# Side-chain requirements for a minibinder against deazaflavin-dependent nitroreductase

The target was a deazaflavin-dependent nitroreductase from Actinomycetota. Its site spanned strands, helices and loops, and combined nonpolar side chains with a cluster of basic ones. Every structure and every effect on binding described here was predicted by computation rather than measured.

Target sequence: MPSDLQLKIMNAGHRFLLAVSGGRIGNSIFGMPSLELTTIGRKSGTPRAVMLTAPVVDGDTIVVVASRGGDPTHPAWFLNLRDNPDVEVSLQKGPTRPMTAHVATAEERAELWPRVVASYKGYGDYQTKTSREIPLVLLTPRA

Starting minibinder, 63 residues: SLLSEKSIEYIIEAAKALKKGDEKAAKKYLILLAKRGEFMAKFIAFNIADNYDLEFDFKKELN

Here is the predicted structure of the unmutated complex.
């Protein structure tokens, strides 16, 4: 029988799959664009990929949420880009673009957070599960 | 279906490996999961790897 940890992993995968199975599969999740983010591993120095949703896309700026589902610790991709802000992004299976990561200031977060929750209220729910203020990250093209 | 029986098996085996602290086995099953060709299998594999801070390059392993 799976352990509690094994059940949490299975449930997260199954719940996510069930949530998107009634919608569009592929480039969007819960009506938000998906993206592949590549960061430089802070321990290894090698590229690390993760798939995220983008609740706000504002021109060339992409906003992502370091929610980790309301977990009290930051996701590894956030820690990586905090150490090295040079990232690569493929938005909705589009071409891979070099981008710079910027952790939102308190003022920027205050302006963006209502828009993030408007795109998917689950981000608001995640914030209620943790005392950690969930960071927002702005991704902009790198010259 | 959207998540095949084989993909579920790989998730279970990855979870068993993580419980034992066997990162090598966990990475193996996550790579197999990501190679299934199902969008959700890849999404889940990448998220598990990030959640456990597993050090490998999915892009390199999938090519």
């Amino acid at each position: 029988m799976p352990s509690d940890l094994q059940l949490k992993i299975m449930n997260a995968g199954h719940r996510f799959l069930l949530a998107v199975s009634g919608g569009r599969i592929g480039n969007s999740i819960f009506g938000m664009p998906s993206l592949e983010l590549t960061t430089i591993g802070r321990k290894s120095g090698t590229p690390r990929a993760v798939m995220l949703t983008a609740p706000v896309v504002d021109g060339d700026t992409i906003v992502v949420v370091a929610s980790r589902g309301g977990d009290p610790t930051h996701p590894a991709w956030f820690l990586n880009l905090r150490d090295n802000p040079d990232v690569e992004v493929s938005l909705q299976k589009g071409p891979t673009r070099p981008m710079t990561a910027h952790v939102a200031t308190a003022e920027e977060r205050a302006e963006l957070w209502p828009r993030v929750v408007a795109s998917y209220k689950g981000y608001g729910d995640y914030q209620t599960k943790t005392s950690r203020e969930i960071p927002l990250v702005l991704l902009t093209p790198r010259a | 279906s959207l998540l095949s029986e084989k993909s579920i098996e790989y998730i279970i085996e990855a979870a068993k490996a993580l419980k034992k602290g066997d990162e090598k086995a966990a990475k193996k099953y996550l790579i197999l999961l990501a190679k299934r060709g199902e969008f959700m299998a890849k999404f889940i594999a990448f998220n598990i790897a990030d959640n456990y801070d597993l050090e490998f390059d999915f892009k390199k392993e999938l090519n």

In the starting model, the binder's third helix lay across the target strand carrying A49, V50 and M51, and the following loop approached target R42, K43 and R48. Each design was made from, and compared with, the best one so far, called the reference.

## I44L

Binder I44, in helix 3, had no steady contact with the target and was changed to leucine. Versus the reference, I44L was predicted to bind about equally well. The leucine only grazed target L17, suggesting that the exchange of isomers added little, and it was not kept.

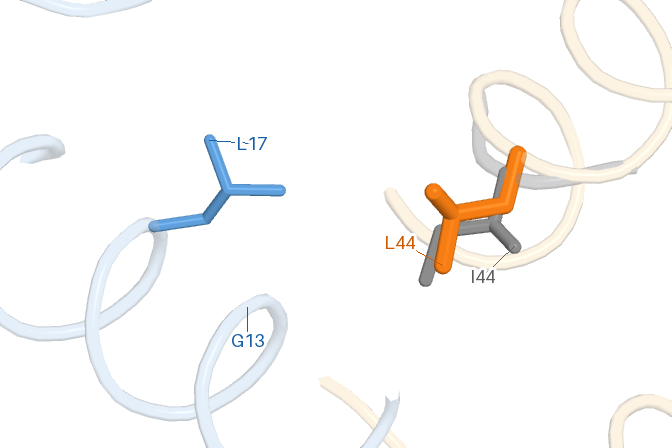
I44L near target G13 and L17, with the old side chain in gray, the new one in orange and target residues in blue. Here and below, any dashes link polar atoms that lie close in one sampled model; a bond that most other predictions lack is treated as absent in the text.

## I44S and D53Y

I44S was paired with an edit to binder D53, a loop residue that formed salt bridges with target R42, K43 and R48 and lay against A76. When both were introduced, the computed verdict was essentially no change, and the reference stood. Neither new residue could be placed reliably, so contacts could not explain why removing the charge was tolerated.

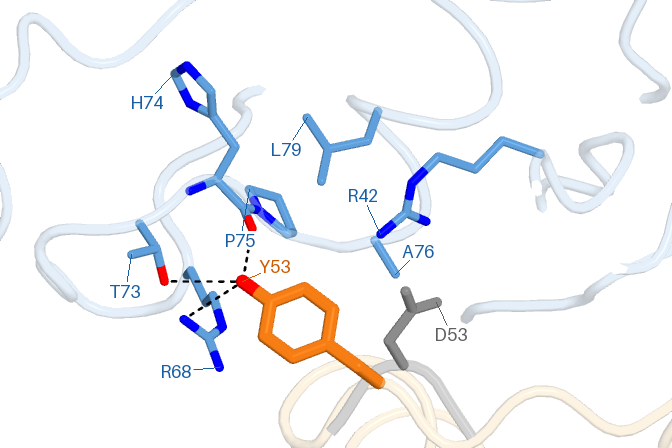
D53Y with target residues including R42, R68, P75 and A76.

## D50N

Binder D50, in helix 3, touched target V50, A76 and W77 and hydrogen-bonded to the backbone of the latter two. With asparagine in its place, predicted binding fell. The variant's pose was uncertain, but since asparagine is similar in size, the loss probably reflected the carboxylate's greater ability to accept backbone hydrogen bonds.

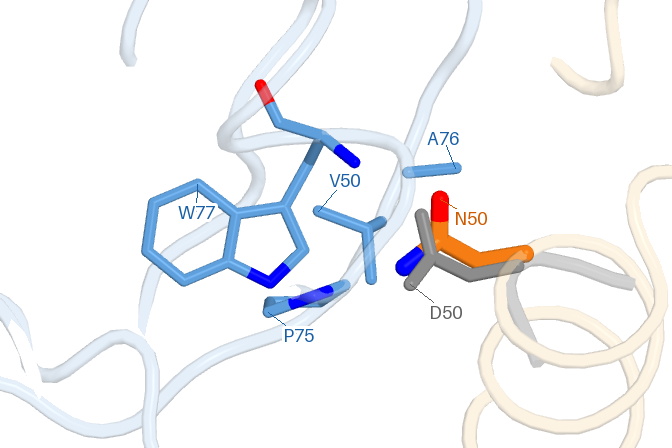
D50N laid onto the reference pose, with target V50, P75, A76 and W77.

## D53G

This edit removed the binder side chain that bridged target R42, K43 and R48. Relative to the reference, D53G made the modelled interaction weaker. No dependable pose emerged. Lost charge pairing and a more flexible loop were both plausible causes.

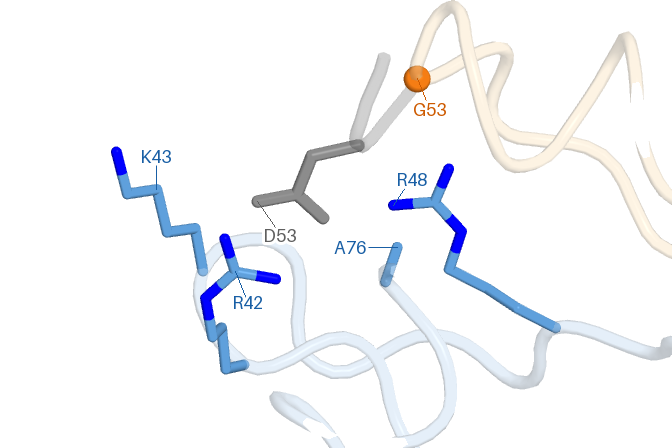
D53G with target R42, K43, R48 and A76.

## M40F

Binder M40, in helix 3, rested against target F16 and V20 and was replaced by phenylalanine. The design was predicted to bind about as well as the reference and was not kept. The ring's placement was unresolved, although one nonpolar residue may simply have stood in for another.

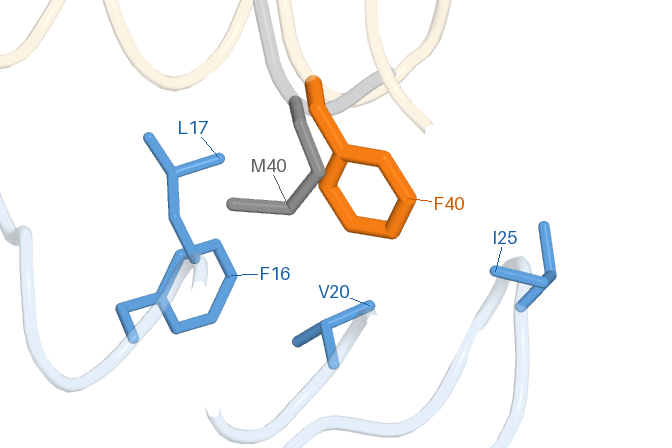
M40F with target F16, L17, V20 and I25.

## D57N

Binder D57, a loop residue lying against target P47, was changed to its amide. The computed verdict was no appreciable change, leaving the reference in place. N57 only brushed P47, while binder E55 gained a contact with target K43. The charge at position 57 therefore appeared dispensable.

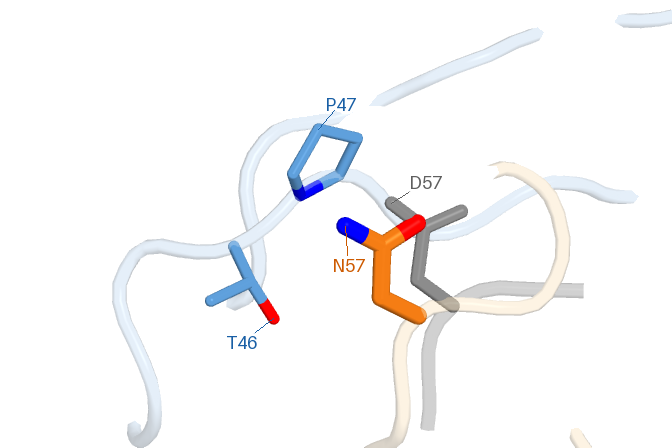
D57N with target T46 and P47.

## D50W

Tryptophan replaced binder D50, the hydrogen-bond partner of the target backbone at A76 and W77. With D50W in place, predicted binding dropped. The complex could not be modelled with confidence. The bulky ring may have fitted poorly, but loss of the carboxylate would account for both this result and D50N.

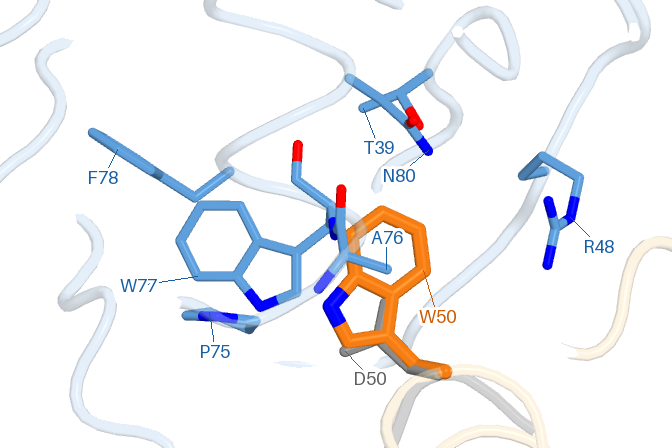
D50W laid onto the reference pose, with target residues including R48, A76, W77 and F78.

## D53Q

Glutamine, longer and neutral, replaced binder D53 at its salt bridges with target R42, K43 and R48. Relative to the reference, the edit weakened the predicted interaction. Although the geometry remained uncertain, polarity alone seemed a poor substitute for the acid.

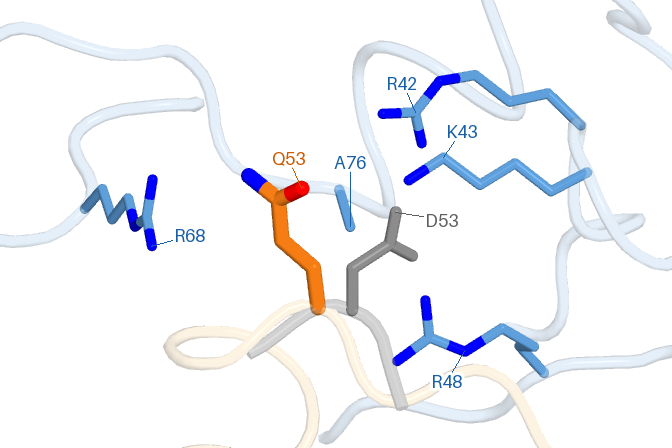
D53Q with target R42, K43, R48, R68 and A76.

## F46Y

Binder F46, in helix 3, lay on target A49, V50 and M51 and was changed to tyrosine. Versus the reference, F46Y was predicted to bind better, and it was carried forward. Y46 retained those contacts and also reached target E36. The hydroxyl probably extended the ring toward a polar neighbor, although no hydrogen bond was identified.

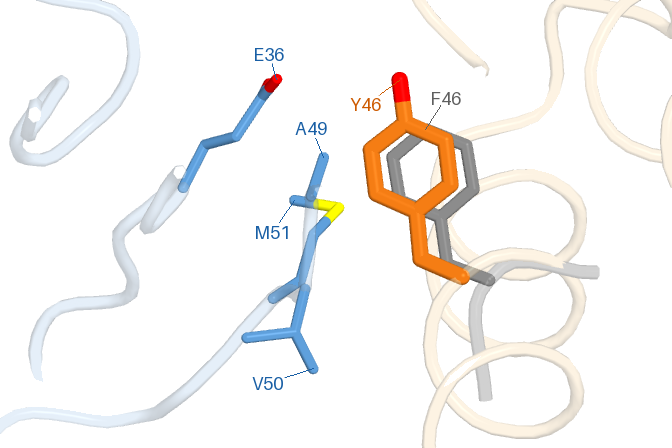
F46Y with target E36, A49, V50 and M51.

## E5L and I48M

Binder E5, in helix 1, had no steady target contact, while I48, in helix 3, grazed target L17. When leucine and methionine were introduced at these respective positions, the computed verdict was improvement, and both joined F46Y in the reference. Neither new residue touched the target consistently, so the contacts left the gain unexplained, and neither edit could be credited alone.

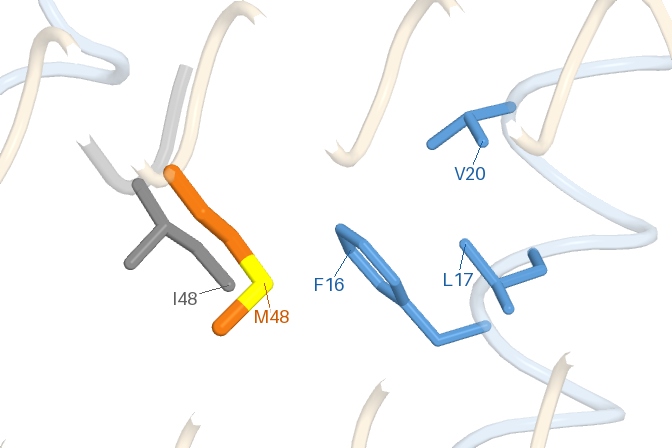
I48M with target F16, L17 and V20.

## F39N

In the reference, binder F39 of helix 3 sat against target G26, I29 and M51. With asparagine in its place, predicted binding fell sharply. N39 made only glancing contact with target K93, and binder K42 lost its contact with target M51. A small polar residue apparently could not cover the nonpolar surface beneath the ring.

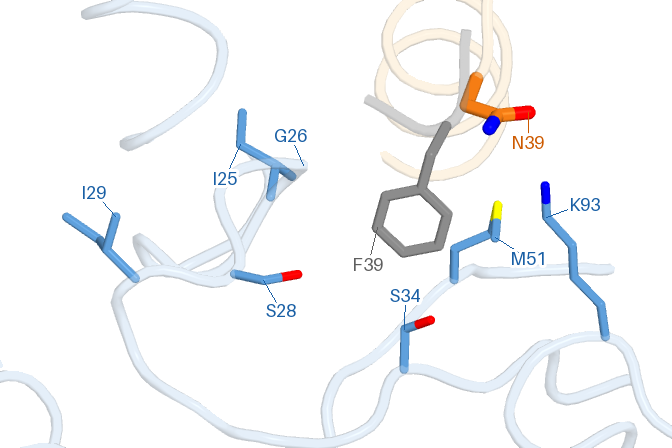
F39N with target residues including G26, I29, M51 and K93.

## D53P

Proline replaced binder D53, which still paired with target R42, K43 and R48. Relative to the reference, D53P made the modelled interaction much weaker. No reliable pose was obtained. Besides removing the charge, proline restricts the backbone and may have distorted the loop.

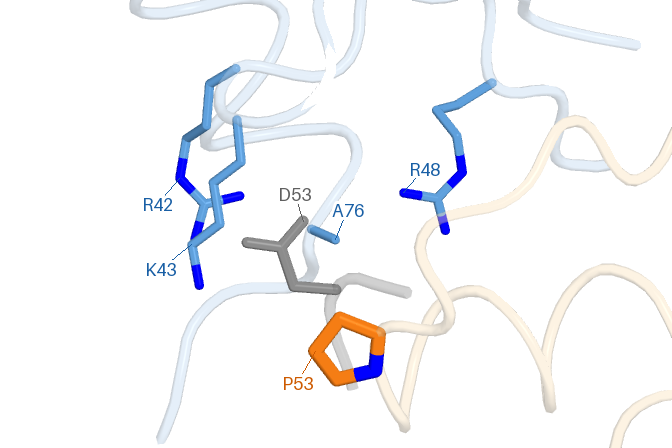
D53P with target R42, K43, R48 and A76.

## K42L

Binder K42, in helix 3, formed a salt bridge with target E36 and leaned on M51. Its leucine variant was predicted to bind far worse than the reference. L42 still touched M51, but the salt bridge was gone and the binder shifted, suggesting that nonpolar contact alone was insufficient here.

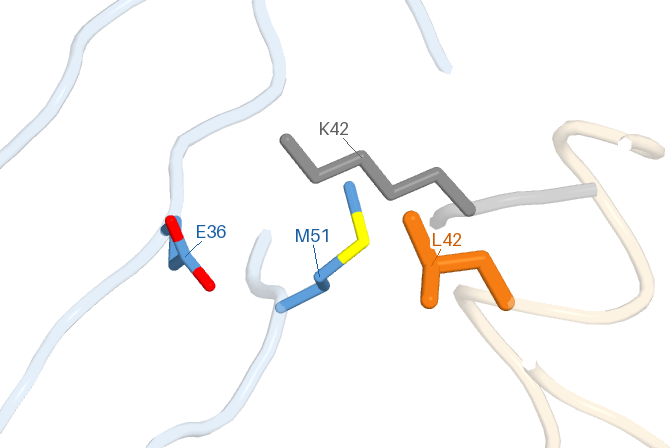
K42L with target E36 and M51.

## N51Y

Binder N51, in helix 3, engaged the target only through a backbone hydrogen bond to R68. When tyrosine was introduced, the computed verdict was improvement, and this design became the reference. Y51 kept the backbone bond, lay against target F16, R68 and D71, and hydrogen-bonded to D71. The pose shifted, with binder M48 meeting target F16 and binder F39 leaving target G26. A ring tipped with a hydroxyl probably suited this partly nonpolar, partly charged surface.

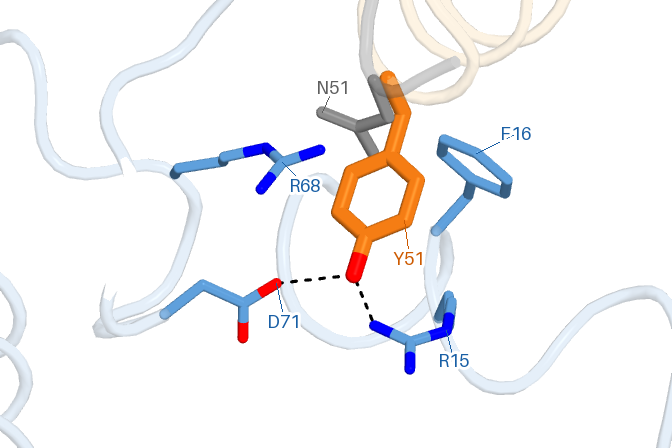
N51Y with target R15, F16, R68 and D71.

## F39D

Binder F39 now contacted target R24, I29, M51 and K93. With aspartate in its place, predicted binding fell. D39 formed a salt bridge with K93, and the binder moved: its M40 exchanged target V20 for S21, its M48 exchanged target F16 for H14, and its Y52 hydrogen-bonded to target N11. These contacts apparently did not make up for the ring's packing.

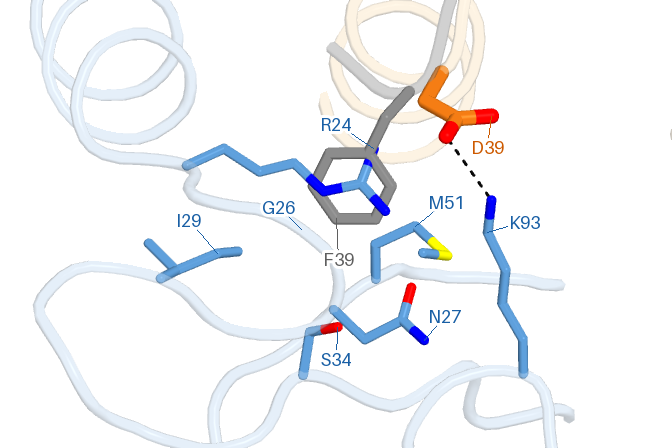
F39D with target residues including R24, I29, M51 and K93.

## N47L and E55W

Binder N47, in helix 3, touched target F16 and hydrogen-bonded to the backbone of target M51. Binder E55, in the loop, hydrogen-bonded to target S44 and formed a salt bridge with R48. Relative to the reference, N47L and E55W together made the predicted interaction much weaker. Neither replacement could be positioned reliably. Lost polar contacts were a likely cause, but the two effects could not be separated.

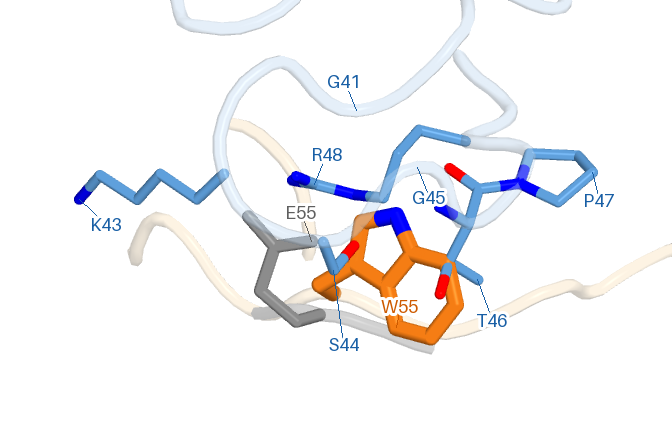
E55W laid onto the reference pose, with target residues including K43, S44 and R48.

## I12V and F39N

Binder I12, in helix 1, brushed target I9, while binder F39 covered target R24, I29, M51 and K93. Versus the reference, the design carrying I12V and F39N was predicted to bind worse. V12 contacted target Q6, N39 hydrogen-bonded to target K93, and binder K59 lost its salt bridge with target E88. The result agreed with the other losses of F39. Its smaller size than for F39N alone could not be credited to I12V, because the reference had also changed.

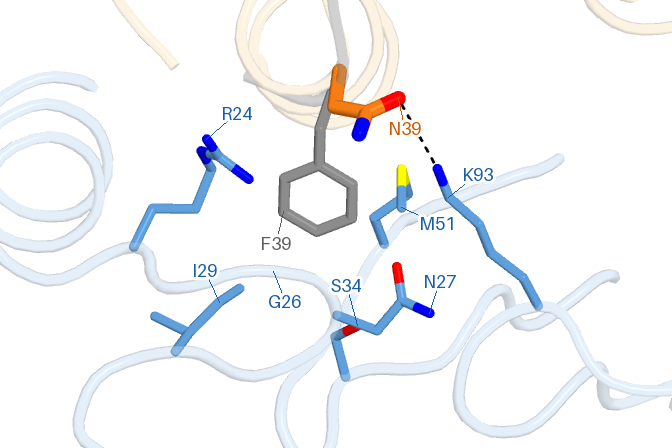
F39N with target residues including R24, I29, M51 and K93.

## Y51E

Binder Y51 lay against target F16, R68 and D71 and hydrogen-bonded to the latter two. When glutamate was introduced, the computed verdict was severe impairment. E51 kept the backbone bond and added a salt bridge to R68, but lost the ring's packing and the bond to D71. As with asparagine, the missing ring probably mattered, and the acidic target D71 may also have repelled the glutamate.

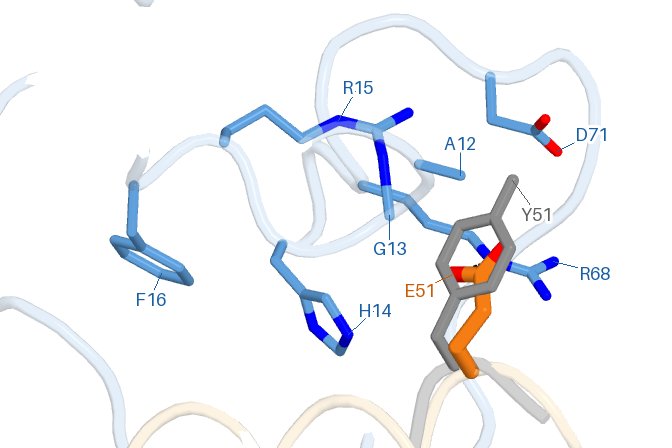
Y51E with target residues including R15, F16, R68 and D71.

## The design carrying E5L, F46Y, I48M and N51Y

The best design overall combined these four edits. It was predicted to bind far better than the start, and its interface was modelled with confidence.

Final sequence: SLLSLKSIEYIIEAAKALKKGDEKAAKKYLILLAKRGEFMAKFIAYNMADYYDLEFDFKKELN

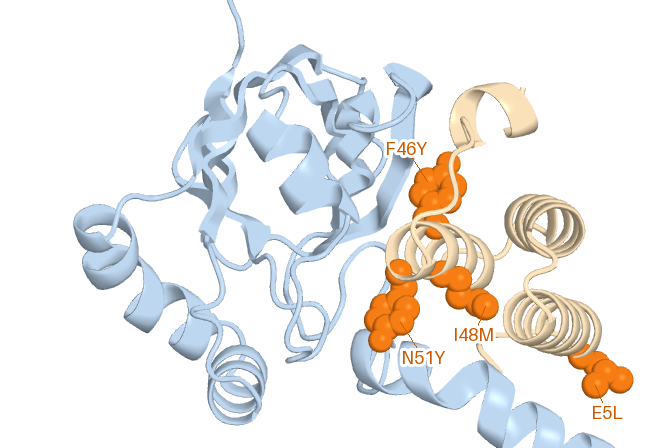
The whole final complex, with the target in pale blue, the binder in pale orange and the side chains that differ from the start as orange spheres.

## What the predictions favored

The modelled interface rested mainly on binder helix 3 and the following loop. The predictions favored aromatic residues along the helix: phenylalanine at 39 over target I29 and M51, tyrosine at 46 along target A49 to M51, and tyrosine at 51 against target F16, R68 and D71. Binder F43 also covered target V20, I29 and M51, although it was never varied.

Around these rings, the predictions favored lysine at binder position 42 opposite target E36, aspartate at 50 against the backbone of target W77, and aspartate at 53 facing target R42, K43 and R48. Tyrosine at 53 was tolerated alongside I44S, so that preference was not absolute. Support for binder N47 with E55, and for L5 with M48, came only from paired edits. Positions 40, 44 and 57 accepted the replacements tried without evident gain.

The predictions disfavored leucine at binder position 42, asparagine or tryptophan at 50, and glycine, glutamine or especially proline at 53. They also disfavored smaller polar or acidic residues in place of the rings at 39 and 51, even where the exchange created a new salt bridge.